Mutational analysis of a minibinder against a colicin D immunity protein domain

Target, taken from a colicin D immunity protein domain-containing protein: MNQEKVKRILLGQIREYLDGEITKEEYEAMAEPFYSQYCHLIIETSFYKIFSETIPDCCIINVDEPGNEIEKERDFRKILTETYIRLKEVL

Starting design, a helical minibinder of 88 residues: MKKKKEKRKARLEKKLRKLKRFLEELRIAAHNTLIYLLEEMEEKAKEEDGEEAIEEVEKKLSKFLRSYINQVGRILKKIEEIREELKQ

The two are predicted to dock like this:
């Protein structure tokens, strides 16, 4: 496992969700342990800064809030789409 | 009435458990990162230009610590919010 592979896998997990291949819950369950296990390989990169400042908040910290489920899923997808674009720019 | 209150409590308690579990995962990530950087620092200290290499490792450590502290802070704030909601 190296820096480039970690970035590609994290980015690919977001893509799988956005393409509808996995559910939000499946993405969160897959990404959380991978991030905690391998984030040390990318800590010096802009990729890590962008990822660590956005993804944990929307996936873990702010999850399961009461409210309109359609709006929450739409907002979640918007954040993941914007983050995906930013992450791809700094590979 | 009783069902609604129990569902809200169960949702909040489940979320609290998820946040505490993630906090433990962050602790594990921090432990692994510190060991990794300390080993890199020891390796660099053996090189001819070791002081410059050590400074670069210190930059990585500083960036990691800022990110870690910010993540922990957001989690602790959310945990406090949930504890207050449980009192309602």
């Amino acid at each position: 496992m190296n820096q480039e592979k970690v970035k590609r896998i994290l980015l690919g997990q977001i893509r799988e969700y956005l393409d509808g291949e996995i559910t939000k819950e499946e993405y969160e369950a897959m990404a959380e342990p991978f991030y905690s296990q391998y984030c040390h390989l990318i800590i010096e990169t802009s990729f890590y800064k962008i990822f660590s400042e956005t993804i944990p908040d929307c996936c873990i910290i702010n999850v399961d809030e009461p409210g309109n489920e359609i709006e929450k899923e739409r907002d979640f997808r918007k954040i993941l789409t914007e983050t995906y674009i930013r992450l791809k720019e700094v590979l | 009435m009783k069902k609604k209150k129990e569902k809200r409590k169960a949702r909040l308690e489940k979320k609290l458990r998820k946040l505490k579990r993630f906090l433990e995962e962050l602790r594990i990530a921090a432990h692994n990162t510190l060991i990794y950087l300390l080993e890199e620092m020891e390796e660099k200290a053996k090189e001819e230009d070791g002081e410059e290499a050590i400074e670069e490792v210190e930059k990585k450590l500083s960036k990691f610590l800022r990110s870690y502290i910010n993540q922990v802070g957001r989690i602790l704030k959310k945990i406090e919010e949930i504890r207050e909601e449980l009192k309602q």

The site on the target was mostly helical, with some loop residues. It combined acidic side chains (E28, E32, E44, D57, D64, E65), hydrophobic ones (including I43, I60, I61 and V63) and a largely polar stretch around S36, Q37 and H40. All structures and binding outcomes described here were computed rather than measured experimentally. At each step, mutations were made in the binder and compared with the reference, meaning the best design up to that point.

1. E25->N/V57->L was neither favored nor disfavored by the calculation. The mutations removed a negative charge from the binder's first helix and enlarged a hydrophobic side chain in its second. Neither the starting design nor the variant could be placed reliably on the target, and the starting design remained the reference.

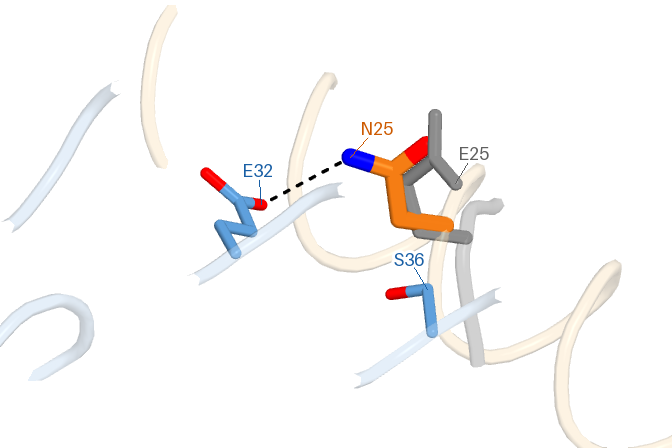
E25->N is shown with target E32 and S36, with the old side chain in gray, the new one in orange and target residues in blue. Only one of the repeated predictions is pictured each time, with dashes for its possible hydrogen bonds; the description keeps to bonds found in a majority of the models.

2. F22->M/S67->H made no appreciable difference. A flexible methionine replaced an aromatic ring in the first helix, and histidine replaced a small polar residue in the second. The binding mode stayed uncertain, so contacts could not be compared, and the pair was not kept.

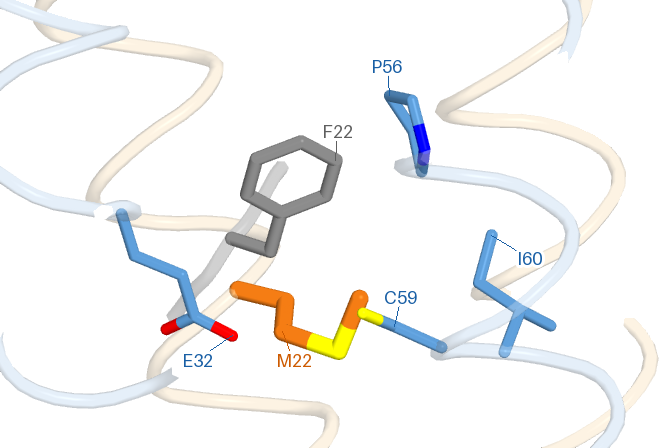
F22->M is shown with target E32, P56, C59 and I60.

3. R11->A/K15->N was disfavored by the calculation and discarded. Both mutations removed positive charge from the first helix, which may have been unhelpful against an acidic target. No dependable model of the complex was available to support that inference.

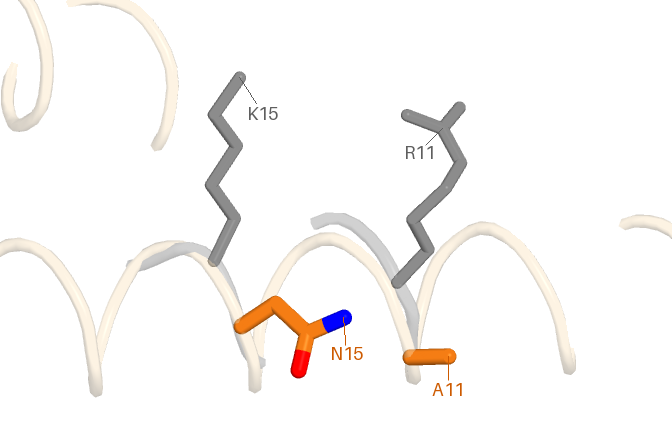
R11->A and K15->N are shown with the earlier binder laid onto the variant's pose.

4. The calculation favored T33->V/K60->N, which became the reference. The binder now took up a well-defined position, with V33 in its first helix resting against target H40 and I43, and N60 in its second helix hydrogen-bonding to target E44. Valine has the shape of threonine but carries a methyl in place of the hydroxyl, which plausibly suited the nonpolar I43. The contributions of the two mutations could not be separated.

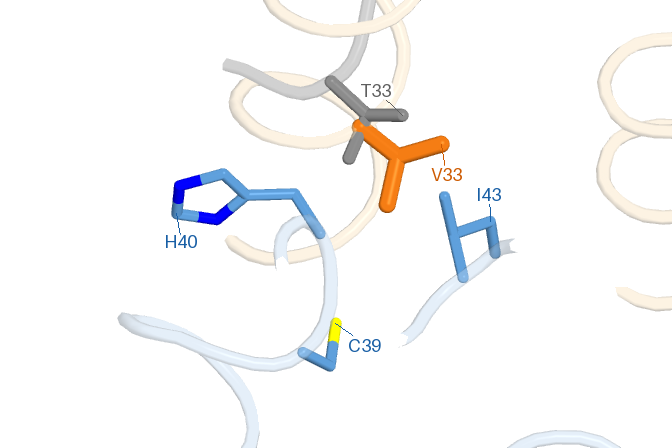
T33->V is shown with target C39, H40 and I43.

5. L19->F/A29->V was strongly disfavored. In the reference, binder L19 only grazed target I60, while A29 sat against target S36. With both first-helix side chains enlarged, the complex could no longer be modelled with confidence. Crowding at either position was a possible cause, and the reference was retained.

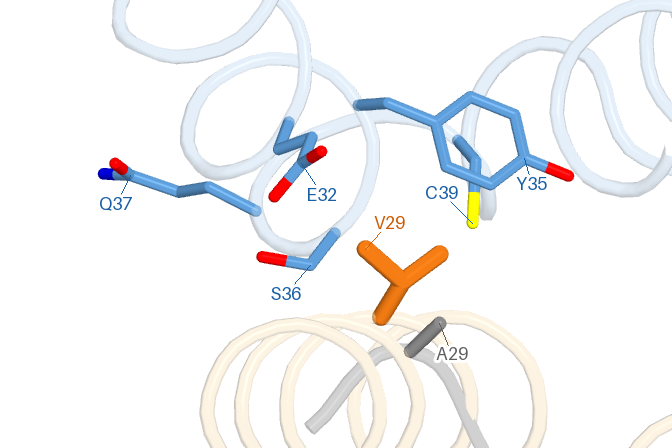
A29->V is shown with target E32, Y35, S36, Q37 and C39, with the variant laid onto the earlier design's pose.

6. E25->N/E40->K was favored by the calculation and carried forward. Binder E40, in the first helix, had been close to the like charge of target E44, and lysine turned this into a salt bridge. Binder N25 stayed against target E32 and S36, giving up a hydrogen bond to S36 but no longer placing an acid beside E32. Binder K14 also gained a salt bridge to the target's own E25. Better charge matching probably accounted for the joint gain.

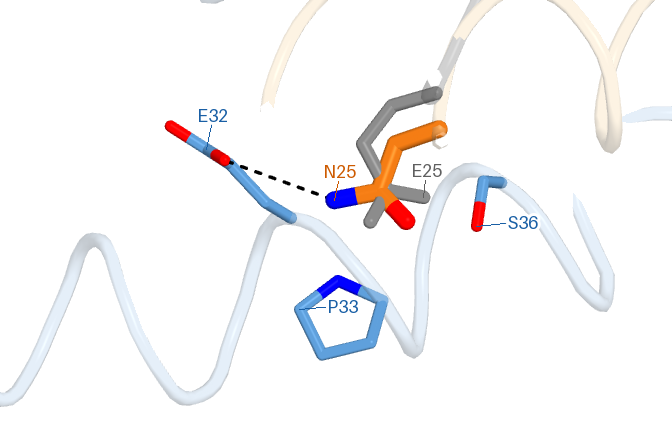
E25->N is shown with target E32, P33 and S36.

7. F22->M/Q71->L came out about level with the reference and was not adopted. Binder F22 had contacted target E32, P56 and I60, whereas M22 lay against C59 and I60. In the second helix, Q71 had only brushed target P56 and D57, while L71 settled onto P56 and I60. Binder Y36 gained a hydrogen bond to target E44. The packing appeared to have been redistributed without net benefit.

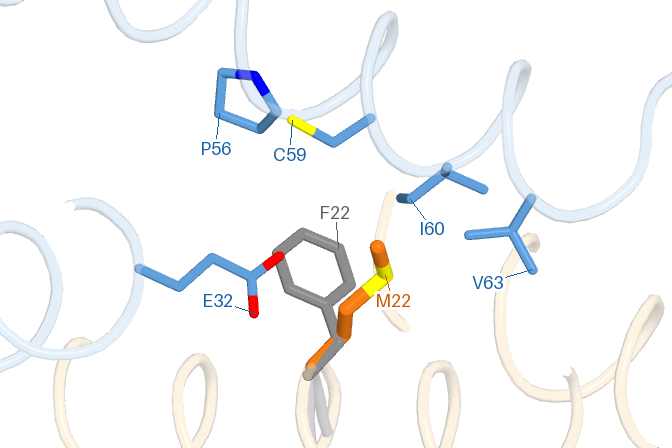
F22->M is shown with target E32, P56, C59, I60 and V63.

8. F22->M/V57->L was favored and became the reference. M22 contacted target E32, C59 and I60, exchanging the phenylalanine's contact with P56 for one with C59. L57 packed against target E44, which valine had scarcely reached. Binder Y36 gained a hydrogen bond to E44, although binder R21 lost its salt bridge to target E32 and K40 lost its packing against E44. The contrast with step 7 suggested that L57 helped or that L71 had offset a gain from M22.

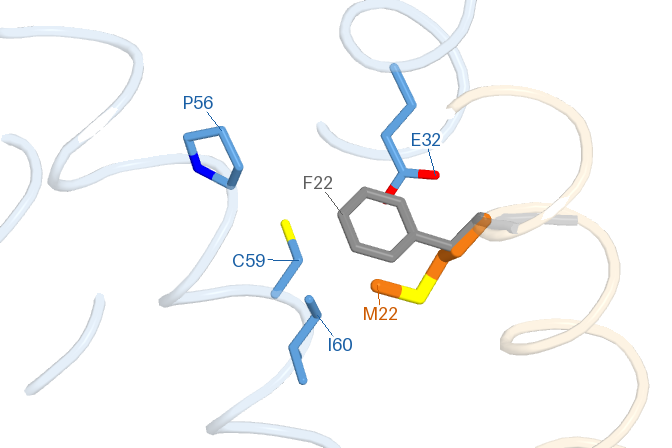
F22->M is shown with target E32, P56, C59 and I60.

9. The calculation strongly disfavored I28->L/F64->N, and the pair was dropped. L28 kept the first helix's contact with target S36 and added Q37. In the second helix, F64 had rested on target I43, whereas N64 hydrogen-bonded to target Y48 instead. The salt bridge from binder K40 to target E44 also disappeared. The new polar contact apparently did not make up for the lost hydrophobic packing and charge pairing.

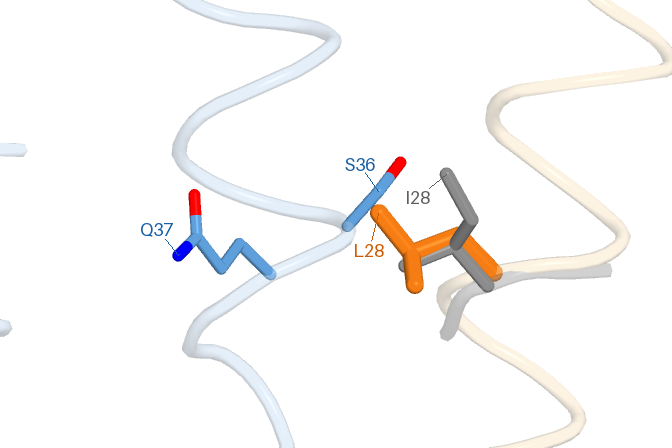
I28->L is shown with target S36 and Q37.

10. K3->M/A29->Y was also strongly disfavored and was rejected. Binder position 3 had no lasting contact with the target in either form, which pointed toward position 29. Where alanine had touched only target S36, tyrosine reached Y35, S36 and C39 and hydrogen-bonded to Y48. However, binder V33 lost contact with target H40, and K40 lost its salt bridge to target E44. The bulky ring may have pushed the adjoining stretch of helix away.

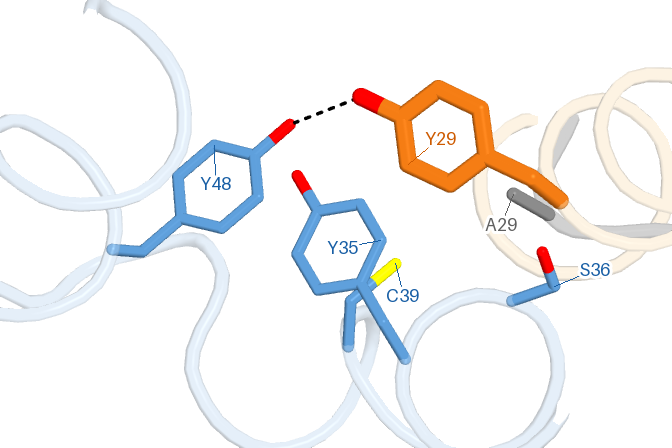
A29->Y is shown with target Y35, S36, C39 and Y48.

11. K15->P/A29->E was disfavored by a wide margin, leaving the reference unchanged. Binder position 15 shifted its contact from target V63 to D64, E29 pressed against target Y35, S36 and C39, and binder L37 came away from target I43. Proline tends to disrupt a helix, and glutamate brought both bulk and charge to an apparently tight space. Either could have caused the decline.

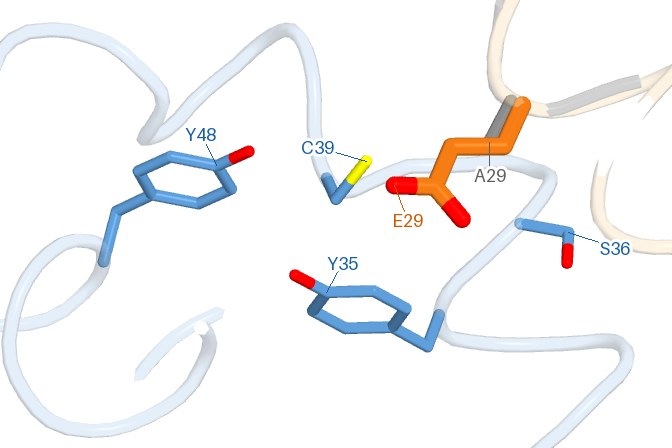
A29->E is shown with target Y35, S36, C39 and Y48.

12. Y36->W/K63->V was disfavored by the calculation and not kept. In the first helix, W36 covered target H40, I43 and E44 but lacked the tyrosine's hydrogen bond to E44. In the second, K63 had grazed target K49, whereas V63 met Y48. Binder N60, F64 and N70 gained contacts with target E44, Y48 and D57, respectively, but L37 left target I43 and the K40 salt bridge broke. The losses around I43 and E44 seemed to outweigh the additions.

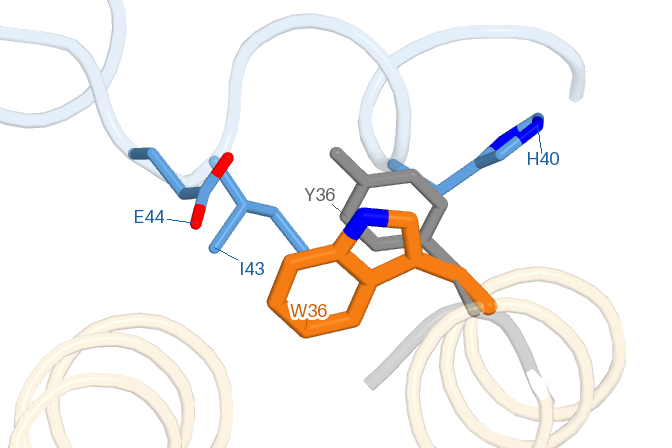
Y36->W is shown with target H40, I43 and E44.

13. N25->D/F64->I proved strongly disfavored and was discarded. D25 put a negative charge back beside target E32 and no longer touched S36. I64 kept contact with target I43 and added Y48, yet binder L37 lost I43, and Y36 and K40 lost their polar links to target E44. Repulsion from E32 was consistent with step 6, although the smaller, branched side chain at position 64 could also have contributed.

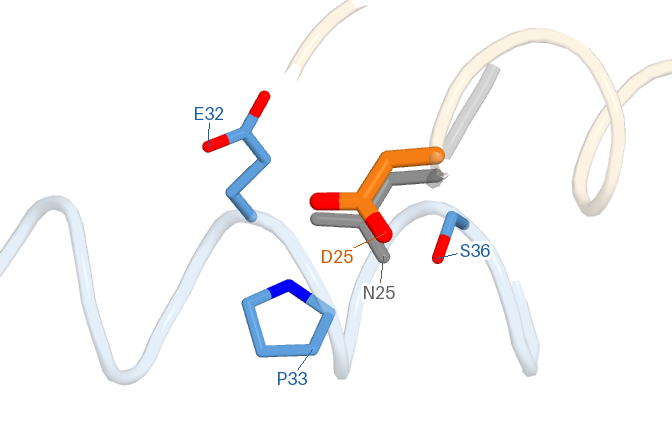
N25->D is shown with target E32, P33 and S36.

14. The calculation strongly disfavored A29->N/Y36->F, so the reference stood. N29 contacted target S36, as alanine had. F36 still lay against target H40 and I43 but, lacking a hydroxyl, could not hydrogen-bond to E44. That loss and the larger side chain at position 29 were both plausible causes, though the modest change in contacts did not fully explain so large an effect.

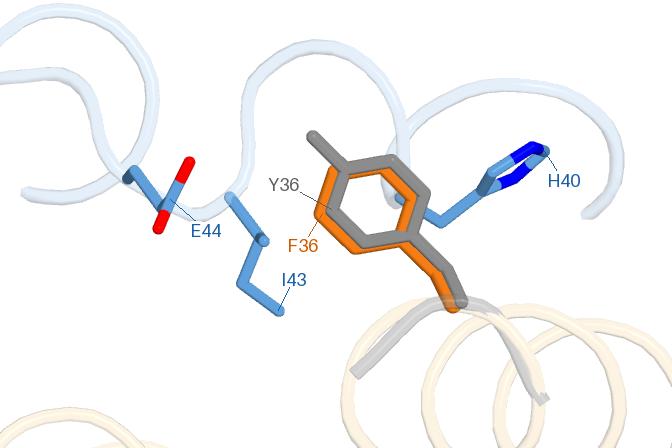
Y36->F is shown with target H40, I43 and E44.

15. K15->N/E81->R was favored by the calculation and became the reference. N15 kept the contact with target V63 and added packing and a hydrogen bond to D64. In the second helix, E81 had made no persistent contact, whereas R81 formed a salt bridge with D64. Binder R11 also paired with D64, R21 regained target E32, and R74 packed against target I61. Fuller engagement of the acidic loop probably explained the gain. K15->N had been part of a disfavored pair in step 3, but there R11 was removed and the binder had no settled position.

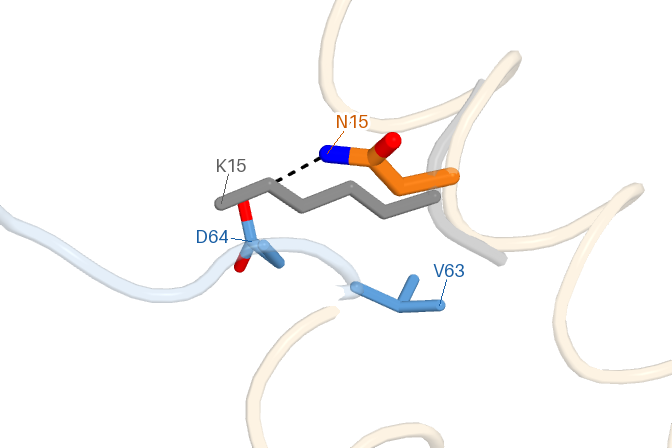
K15->N is shown with target V63 and D64.

16. N60->I/S67->H left the calculated outcome essentially unchanged and was not adopted. Binder N60 by now only skimmed target I43 and E44, and isoleucine packed against both. Position 67 had no stable contact before or after. Binder L37 and F64 lost their contacts with I43, and R21 lost its salt bridge to target E32, so the new packing may simply have displaced the old.

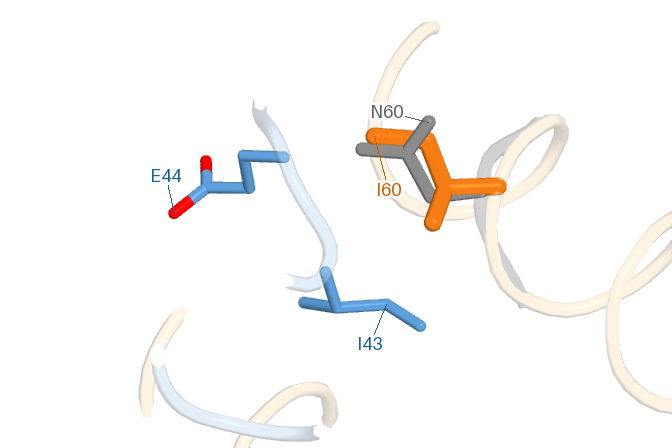
N60->I is shown with target I43 and E44.

17. A29->V/N32->L was disfavored and set aside. V29 extended beyond target S36 to Y35 and C39. One helical turn along, N32 had hydrogen-bonded to the backbone of target S36 and Q37 while touching H40. Leucine contacted Q37 and H40 but could not form those bonds, and binder R74 lost contact with target I61. The missing backbone bonds, the added bulk at position 29, or both were the likely cause.

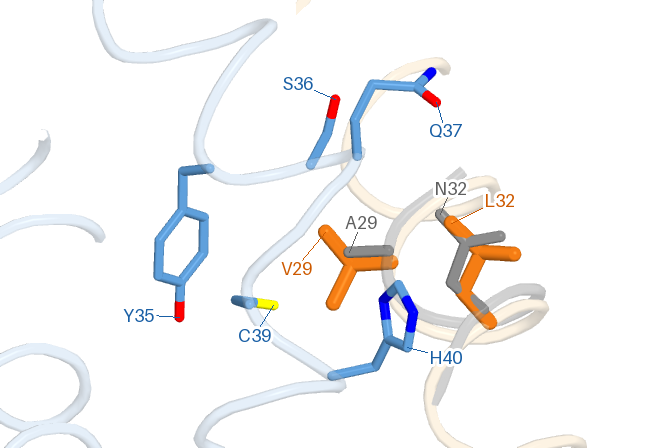
A29->V and N32->L are shown with target Y35, S36, Q37, C39 and H40.

18. K78->Y/R81->N was strongly disfavored by the calculation and rejected. In the second helix, K78 had packed against target I61, hydrogen-bonded to the backbone of I61 and V63, and formed a salt bridge with E65. Tyrosine kept the bond to V63 and lay against V63 and D64, but lost I61 and E65. N81 made no lasting contact, and binder R11 and N15 also lost their hold on target D64. Removing positive charge appeared to undo much of the network around this loop.

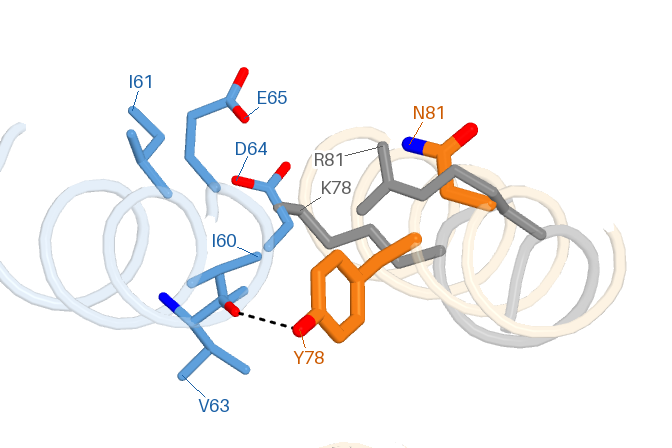
K78->Y and R81->N are shown with target I60, I61, V63, D64 and E65.

The best design was the reference from step 15, carrying K15->N/F22->M/E25->N/T33->V/E40->K/V57->L/K60->N/E81->R. The calculation strongly favored it over the starting design, and its interface was predicted with confidence.

Final design: MKKKKEKRKARLEKNLRKLKRMLENLRIAAHNVLIYLLEKMEEKAKEEDGEEAIEELEKNLSKFLRSYINQVGRILKKIERIREELKQ

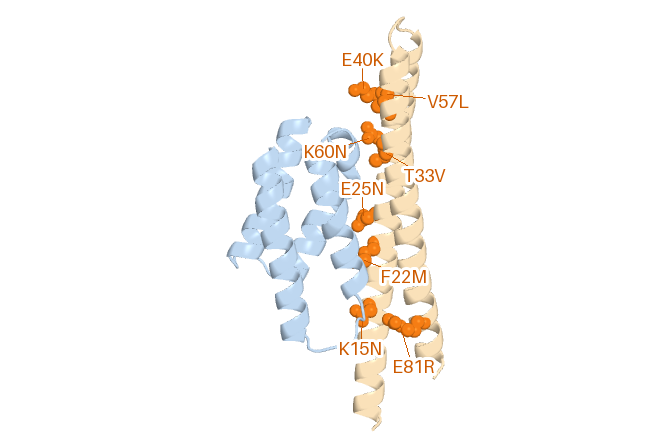
The whole final complex is shown with the target in pale blue, the binder in pale orange and the side chains that differ from the start as orange spheres.

Because mutations were made in pairs, the preferences at single positions remained inferences. The predictions favored a binder that covered the target's hydrophobic patches with nonpolar or aromatic side chains. Binder V33, Y36, L37 and F64 gathered around target I43, with L57 against the adjacent E44, while binder L19, M22 and I75 covered the patch formed by target I60 and V63. Between these patches, the predictions favored a small alanine at binder position 29, a neutral N25 beside target E32, and an N32 able to hydrogen-bond to the target backbone.

Opposite the target's acids, the predictions favored positive charges and hydrogen-bond donors. Binder K40 and the Y36 hydroxyl met target E44, and binder R11, N15, K78 and R81 held the target loop bearing D64 and E65. Binder K18, R21 and R74 paired with target E28, E32 and D57, respectively, but were never varied. The changes to avoid, as judged by predicted binding, were enlarging position 29, placing acids at positions 25 or 40, putting proline in the first helix, replacing F64 with a smaller or polar residue, and giving up the polar contacts of N32, Y36, K78 or R81, even in return for more packing.